# Changing an antibody Fv against a YCII-related domain-containing protein

Our target is a YCII-related domain-containing protein: MTQSFFLIQYVQTGSNALREEKRGEHIAYRKGLGEALALAGPLLDDEGRPVGSVIILAAGSKADADRLATGDPFVEAGLLALESIKPMRIAAMVPPRP

We start from this Fv, its heavy (HC) and light (LC) chains each numbered sequentially: VH: QVQLQQPGAELVKPGASVKLSCKASGYDFEYVYFHWVKQRPGRGLEWIGRISVNSGRTAYNEKFKSKATLTVDKPSSTAYMALSSLTSADSAVYYCARTDYRLPRYTDYWGQGTTLTVSS VL: QAVVTQESALTTSPGETVTLTCRSSTGVTIKGLIANWVQEKPDHLFTGLIGGNSNRAPGVPARFSGSLIGDKAALTITGGQTEDEAIYFCALQRDAKKVFGGGTKLTVL

Structure prediction before any mutation:
């Protein structure tokens, strides 16, 4: 297989105020990933509060996935810290309902 | 091998300004912070601030916001800290330290420090 | 402003396991913080030991490990050696800003 998927988890290490300030750069980063980005979203605690983030990336290797994941402006700003990268396969995916 | 070179000592008069340097060699200069740390005898370590090489963006300890200005010169691989309006309280050893801010990267590589003496 | 608290001094013996701890005074949980550990030996020799809570720097002996335990960051030295006598600082980071603890003086007797 020449392409694999990687589950990438981040922990939130920054304030919501700084997150809002950097939101535009983060959105541009996410758009620049294009079709490599299979899924993205915040991780929530039981009360629905953000405690991190997850993405699923298509990449040729774990090293490539690492480079893409840590290129997020939120990582440079200290808002997200990379917690893990795990290879995975997508067996099923159902888009969220509107 | 990562190496951070700082001048060993600087002697300046009260009221003056000084620009301390931290020259880096032996590594990728793109995805790092440079941190600056003040150490006075018996007072532990005080974090002054950091600068991201990639973007030039800074974050400061509020205590030092009016005292210190951090810059970086990518062509020379050198980080700088300017200290203004010097007093005897600014006499200390000042360290630069480099951090790769992408996990699973390791800790800071530390310079040997510059001993700043502010004396009339 | 946050205060980071460490034990001021600990004593251990060669071969023993000792754990140094680091806690923030703010309401921010340890999960929202990144902990780094740095060793100071005589003549202001600073060596980074642990970054990103648990990642050991290249060349740092395997007896050093970092972890998060409850509301604290911890540095564990498993099978301590006389050369481990030093001052150990933690730094806790949020919003890319760091706060150093006061340092723990470890004596190995």
């Amino acid at each position: 297989m020449t392409q694999s998927f990687f589950l990438i988890q981040y922990v939130q290490t920054g304030s919501n105020a700084l997150r809002e300030e950097k939101r535009g750069e983060h959105i541009a980063y996410r758009k620049g990933l294009g079709e490599a980005l299979a899924l993205a979203g915040p991780l929530l605690d039981d009360e629905g509060r953000p405690v991190g983030s997850v993405i699923i990336l298509a990449a040729g290797s774990k090293a490539d996935a690492d480079r893409l994941a840590t290129g997020d402006p939120f990582v440079e700003a200290g808002l997200l810290a990379l917690e893990s990268i795990k290879p995975m396969r997508i067996a099923a995916m159902v888009p969220p309902r509107p | 091998q990562v190496q951070l070179q700082q001048p060993g000592a600087e002697l300046v008069k009260p009221g003056a300004s000084v620009k301390l340097s931290c020259k880096a060699s032996g590594y990728d200069f793109e995805y790092v912070y440079f941190h600056w740390v003040k150490q006075r005898p018996g007072r532990g370590l005080e974090w002054i601030g950091r600068i991201s090489v990639n973007s030039g963006r800074t974050a400061y300890n509020e205590k030092f916001k009016s005292k210190a200005t951090l810059t970086v010169d990518k062509p020379s691989s050198t980080a700088y800290m300017a200290l203004s309006s010097l007093t005897s309280a600014d006499s200390a050893v000042y360290y630069c330290a480099r951090t790769d801010y992408r996990l699973p990267r390791y800790t800071d590589y530390w310079g040997q420090g510059t001993t700043l003496t502010v004396s009339s | 402003q946050a205060v980071v608290t460490q034990e001021s001094a600990l004593t251990t013996s060669p071969g023993e396991t000792v754990t140094l701890t680091c806690r923030s005074s703010t309401g921010v949980t340890i999960k929202g913080l990144i902990a780094n550990w740095v060793q100071e030996k005589p003549d202001h020799l600073f060596t980074g030991l642990i970054g990103g809570n648990s990642n050991r720097a290249p060349g740092v002996p395997a007896r050093f490990s970092g972890s998060l335990i409850g509301d604290k960051a911890a540095l564990t030295i498993t099978g301590g050696q006389t050369e481990d006598e030093a001052i150990y600082f933690c730094a806790l980071q949020r919003d890319a800003k760091k706060v150093f603890g006061g340092g723990t003086k470890l004596t190995v007797l």

All structures and binding outcomes here are computed, not measured.

## LC A96->G

The predicted consequence of LC A96->G is stronger binding, so this candidate becomes our working design. Alanine and glycine at this CDR-L3 position both just graze target A77 and G78. Elsewhere, HC Y101 gains a hydrogen bond to target E76, while LC D95 stops packing against target S15. Perhaps removing the methyl group lets the loop settle more comfortably.

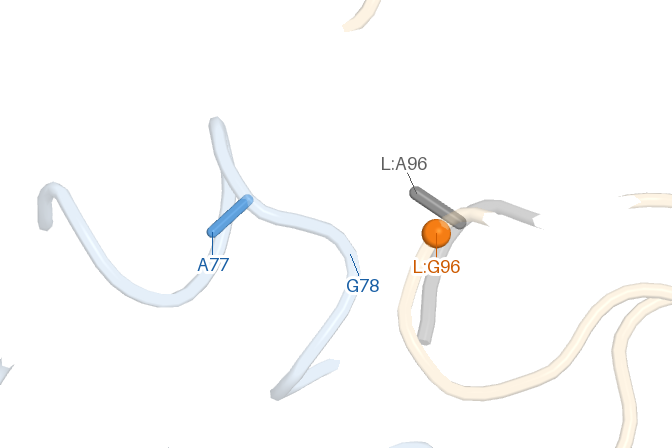
LC A96->G beside target A77 and G78, with the old side chain gray, the new one orange and target residues blue. Each close-up shows one of several predicted models, with close polar atoms joined by dashes; only those that persist from model to model count as bonds in the text.

## HC Y106->P

HC Y106->P leaves the Fv a far weaker predicted binder. The CDR-H3 tyrosine only brushes target L80, A81 and L82, yet with proline no reliable pose emerges. Proline restricts the backbone and lacks an amide hydrogen, so it may distort the loop.

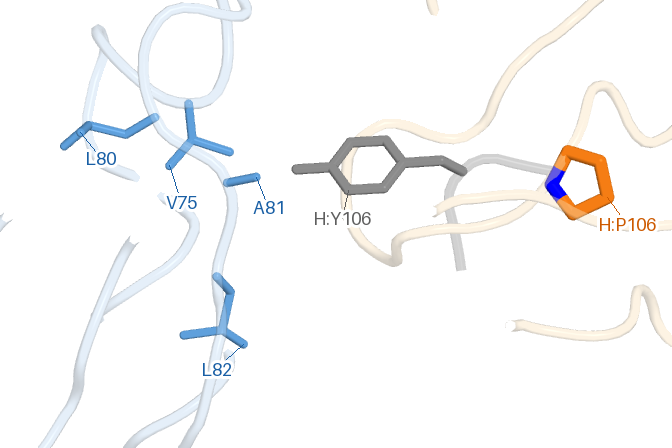
HC Y106->P, laid onto the earlier pose, with target V75, L80, A81 and L82.

## LC G32->D

Modelled binding after LC G32->D is far worse than that of the working design. This CDR-L1 glycine lightly contacts target Q12 and T13; with aspartate, the Fv cannot be placed confidently. Negative charge or lost backbone freedom could be responsible, but the contacts don't tell us.

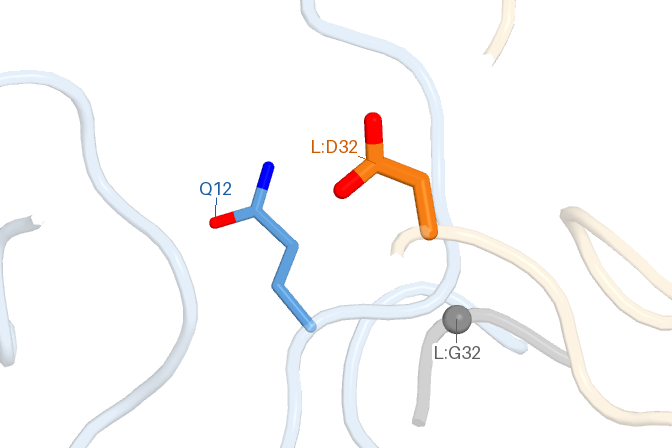
LC G32->D near target Q12.

## LC G96->Y

Relative to the working design, LC G96->Y makes the Fv a poorer predicted binder. Where glycine skims target A77 and G78, tyrosine packs against L18 and A77, and LC D95 regains its packing on target S15. So more contact need not help. We can infer that this position prefers a small residue.

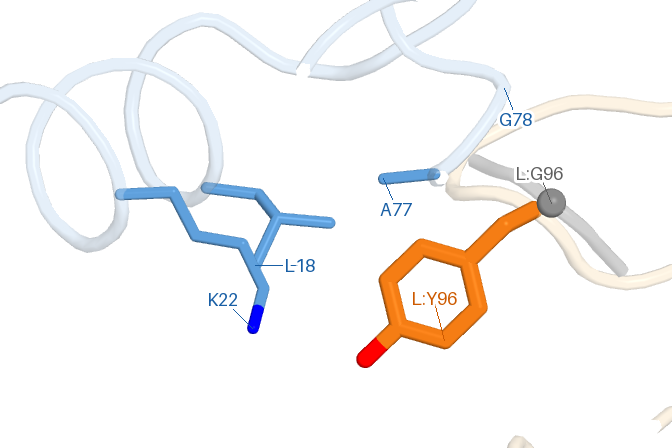
LC G96->Y among target L18, K22, A77 and G78.

## HC Y33->F

The expected effect of HC Y33->F is that binding gets stronger, and we carry it forward. The CDR-H1 ring still rests against target E76, but the hydroxyl's hydrogen bond to that residue's backbone is gone. HC R50 now bonds there, leaving the backbone of target A77.

Meanwhile, HC R105 gains a salt bridge to target D66 and packing against L82, and HC Y101 loses its hydrogen bond to target E76. Removing the hydroxyl plausibly allows a better arrangement of its neighbours.

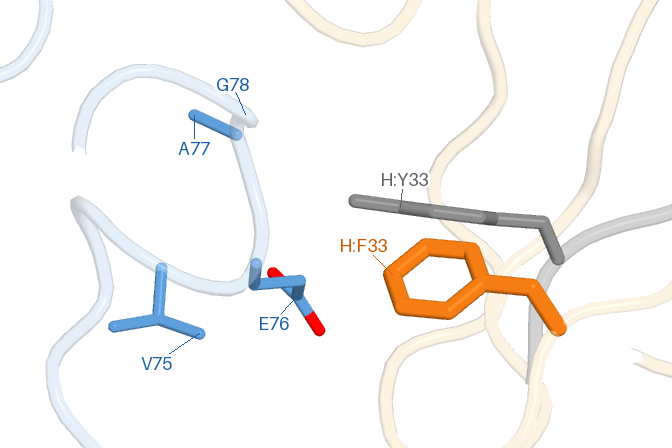
HC Y33->F with target V75, E76, A77 and G78.

## HC R57->N

According to the prediction, HC R57->N makes the Fv worse at holding the target. This CDR-H2 arginine forms salt bridges with target E25 and E76, though it also sits near the positive K22. The shorter, neutral asparagine hardly reaches K22 and E76. The lost attraction apparently outweighs both any relief from repulsion and a regained bond from HC R50 to the backbone of target A77.

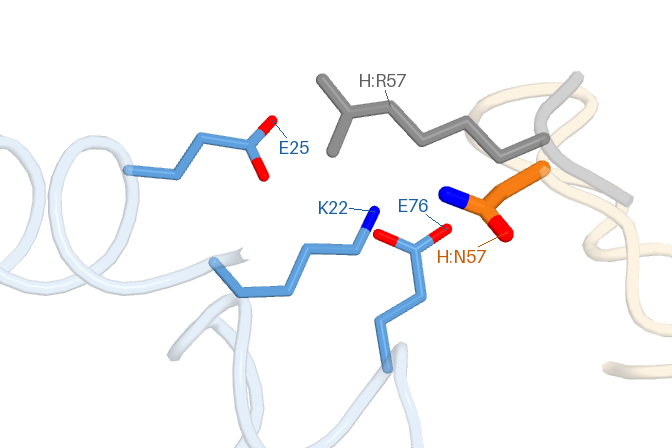
HC R57->N facing target K22, E25 and E76.

## LC I34->T

The computed consequence of LC I34->T is weaker binding. In CDR-L1, isoleucine packs against target T13 and A81, whereas threonine only grazes them. The smaller, more polar side chain probably fills this spot less well.

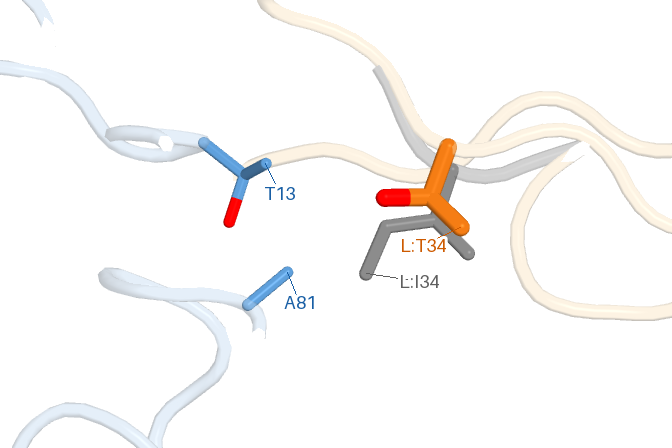
LC I34->T next to target T13 and A81.

## LC L33->T

Next door, LC L33->T leaves us with a weaker predicted binder. Leucine has only marginal contact with target T13, and threonine has no consistent target contact, although HC R50 regains its bond to the backbone of target A77. The contacts explain little here; leucine may help support CDR-L1 itself.

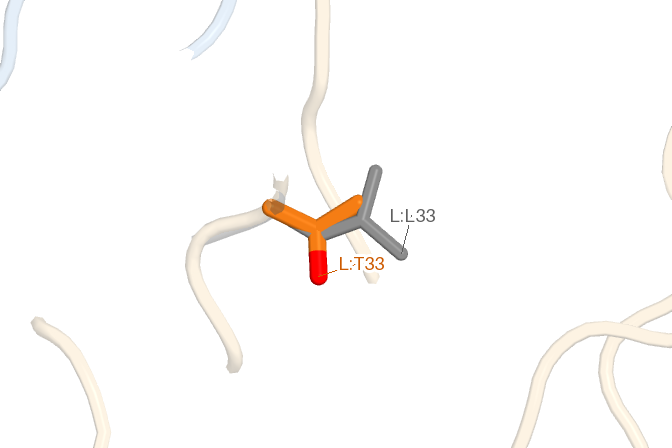
LC L33->T, with no target residue close enough to draw.

## HC F33->L

After HC F33->L, predicted binding falls far below that of the working design. Phenylalanine lies against target E76, while the leucine candidate finds no convincing pose. Both are hydrophobic, so the flat ring, which tyrosine also offers, may be what matters.

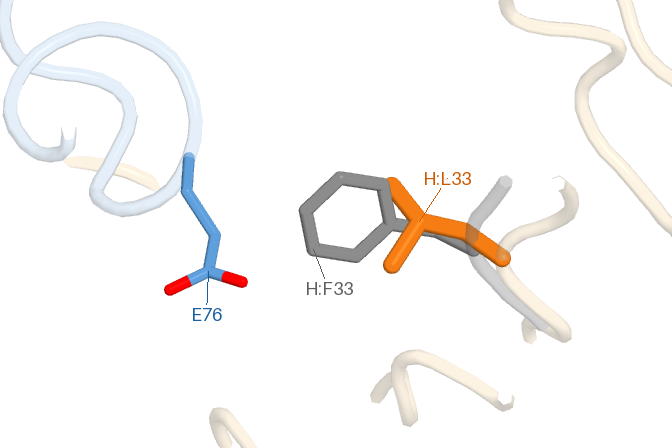
HC F33->L, laid onto the earlier pose, with target E76.

## LC G96->Y, with HC F33 in place

Relative to the current working design, LC G96->Y makes the Fv a much poorer binder in the prediction. Tyrosine replaces glycine's faint contact with target A77 and G78 by packing on A77, and HC R102 loses its packing against target R67. Bulk in CDR-L3 may disturb how the heavy chain sits.

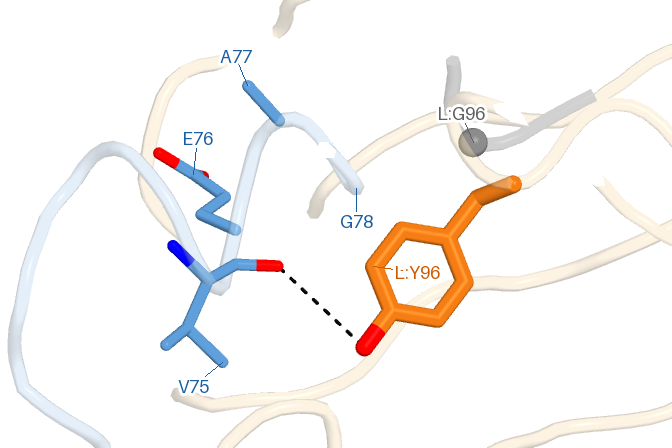
LC G96->Y alongside target V75, E76, A77 and G78.

## HC S52->N

The expected effect of HC S52->N is that binding gets much weaker. This CDR-H2 serine both hydrogen-bonds to target E76 and packs against it. Asparagine keeps only the hydrogen bond, and the pose shifts. HC R105 loses its salt bridge to target D66, while HC R102 and LC R94 lose packing on target R67 and T13, respectively. The larger amide probably needs more room than this site allows.

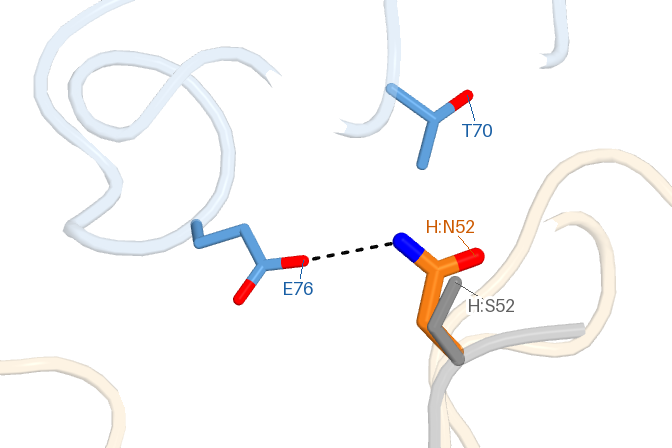
HC S52->N with target T70 and E76, the old binder laid onto the new pose.

## LC R94->W

According to the prediction, LC R94->W makes the Fv about as good at holding the target, and we keep arginine. Either CDR-L3 residue packs against target T13 and G14. Tryptophan gives up the hydrogen bond to the G14 backbone, while HC R50 gains one to the backbone of target A77. Packing may matter more than charge here.

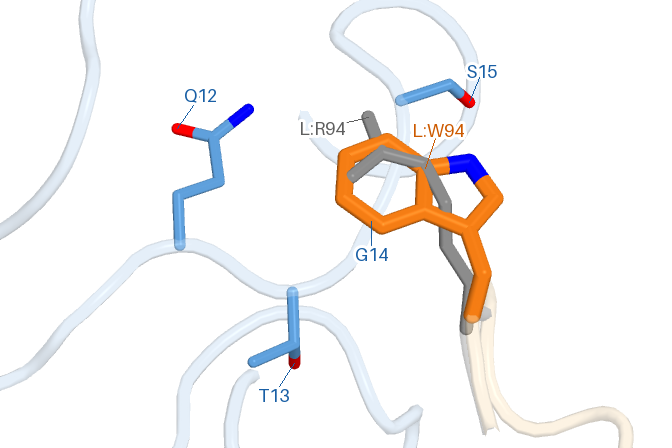
LC R94->W against target Q12, T13, G14 and S15.

## HC F33->M

The predicted consequence of HC F33->M is greatly weakened binding. Phenylalanine's packing on target E76 gives way to a complex with no dependable pose. Flexible methionine, like branched leucine, seems unable to stand in for an aromatic ring.

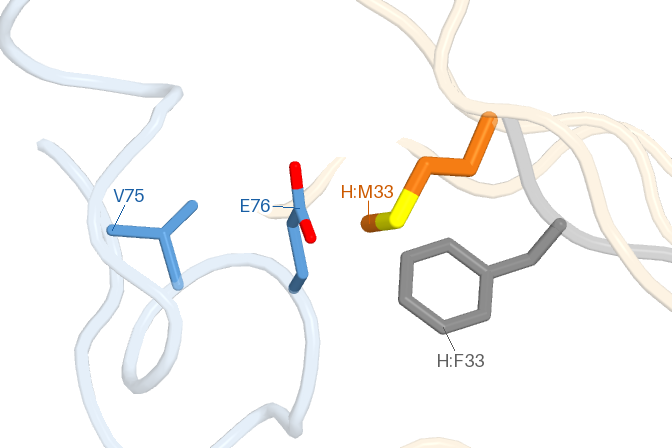
HC F33->M near target V75 and E76.

## LC G32->R

LC G32->R leaves the Fv a stronger predicted binder, and the change joins the working design. Glycine merely brushes target Q12 and T13. Arginine hydrogen-bonds to the Q12 backbone and packs against target Q12 and V51. Its long side chain seems to supply both packing surface and a hydrogen-bond donor, which the short, acidic aspartate lacks.

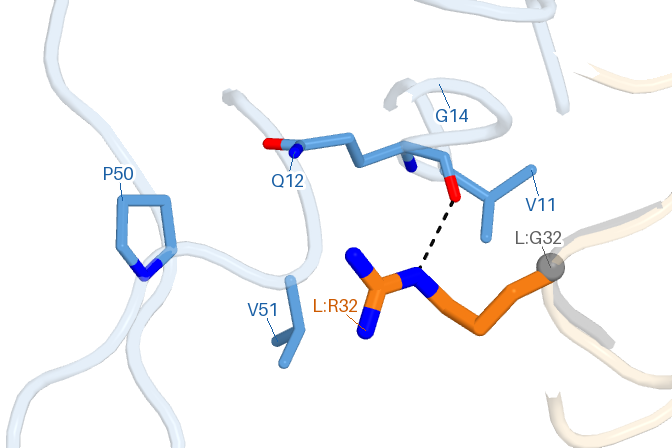
LC G32->R with target V11, Q12, G14, P50 and V51.

## LC R32->L

Computed binding after LC R32->L is far worse than that of the working design, so arginine stays. Leucine's side chain cannot bond to the backbone of target Q12, and only skims V11, Q12, T13 and V51. Farther away, HC Y31 loses packing on target R67 and T70, and HC R102 loses its bond to the backbone of target A63. Arginine may therefore help steady the wider interface.

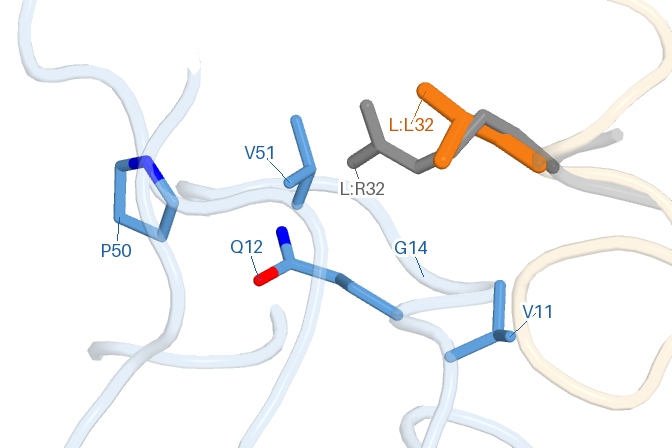
LC R32->L with target V11, Q12, G14, P50 and V51.

## LC A96->G + HC Y33->F + LC G32->R

These changes together give the best design overall, with a confidently modelled interface and far better predicted binding than the start.

Here is its sequence: VH: QVQLQQPGAELVKPGASVKLSCKASGYDFEYVFFHWVKQRPGRGLEWIGRISVNSGRTAYNEKFKSKATLTVDKPSSTAYMALSSLTSADSAVYYCARTDYRLPRYTDYWGQGTTLTVSS VL: QAVVTQESALTTSPGETVTLTCRSSTGVTIKRLIANWVQEKPDHLFTGLIGGNSNRAPGVPARFSGSLIGDKAALTITGGQTEDEAIYFCALQRDGKKVFGGGTKLTVL

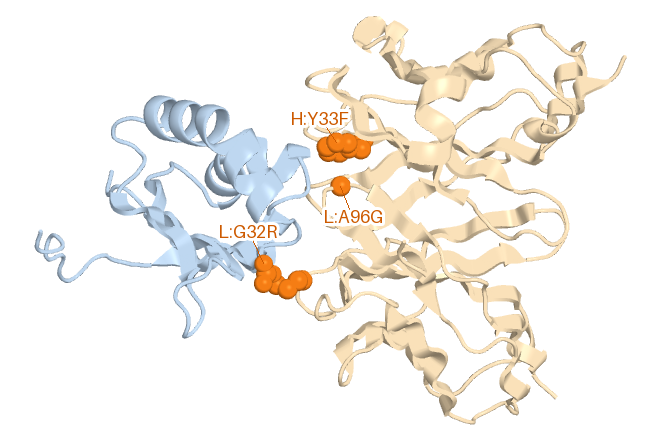
The final complex, target pale blue and binder pale orange, with side chains that differ from the start as orange spheres.

So what does this target want? Around its helical residue E76, the predictions favor an aromatic ring at HC 33, preferably phenylalanine, and a small hydrogen-bonding serine at HC 52. HC R50 and S55 add hydrogen bonds to E76, while HC R57 supplies positive charge for target E25.

Nearby, HC R102 and R105 form salt bridges with target D66, and HC Y31 and Y101 pack around target T70. These positions go unvaried, so we have only their modelled contacts to go on.

Along target Q12 to S15, the predictions favor a long hydrogen-bond donor, arginine, at LC 32 and hydrophobic residues at LC 33 and 34. LC 94 can pack with either arginine or tryptophan, LC D95 hydrogen-bonds to the target loop, and LC 96 does best as glycine.

And what should we avoid? The predictions disfavor extra bulk at LC 96 or HC 52, leucine or methionine at HC 33, asparagine at HC 57, and proline at HC 106. In CDR-L1, they disfavor aspartate or leucine at LC 32 and threonine at LC 33 or 34.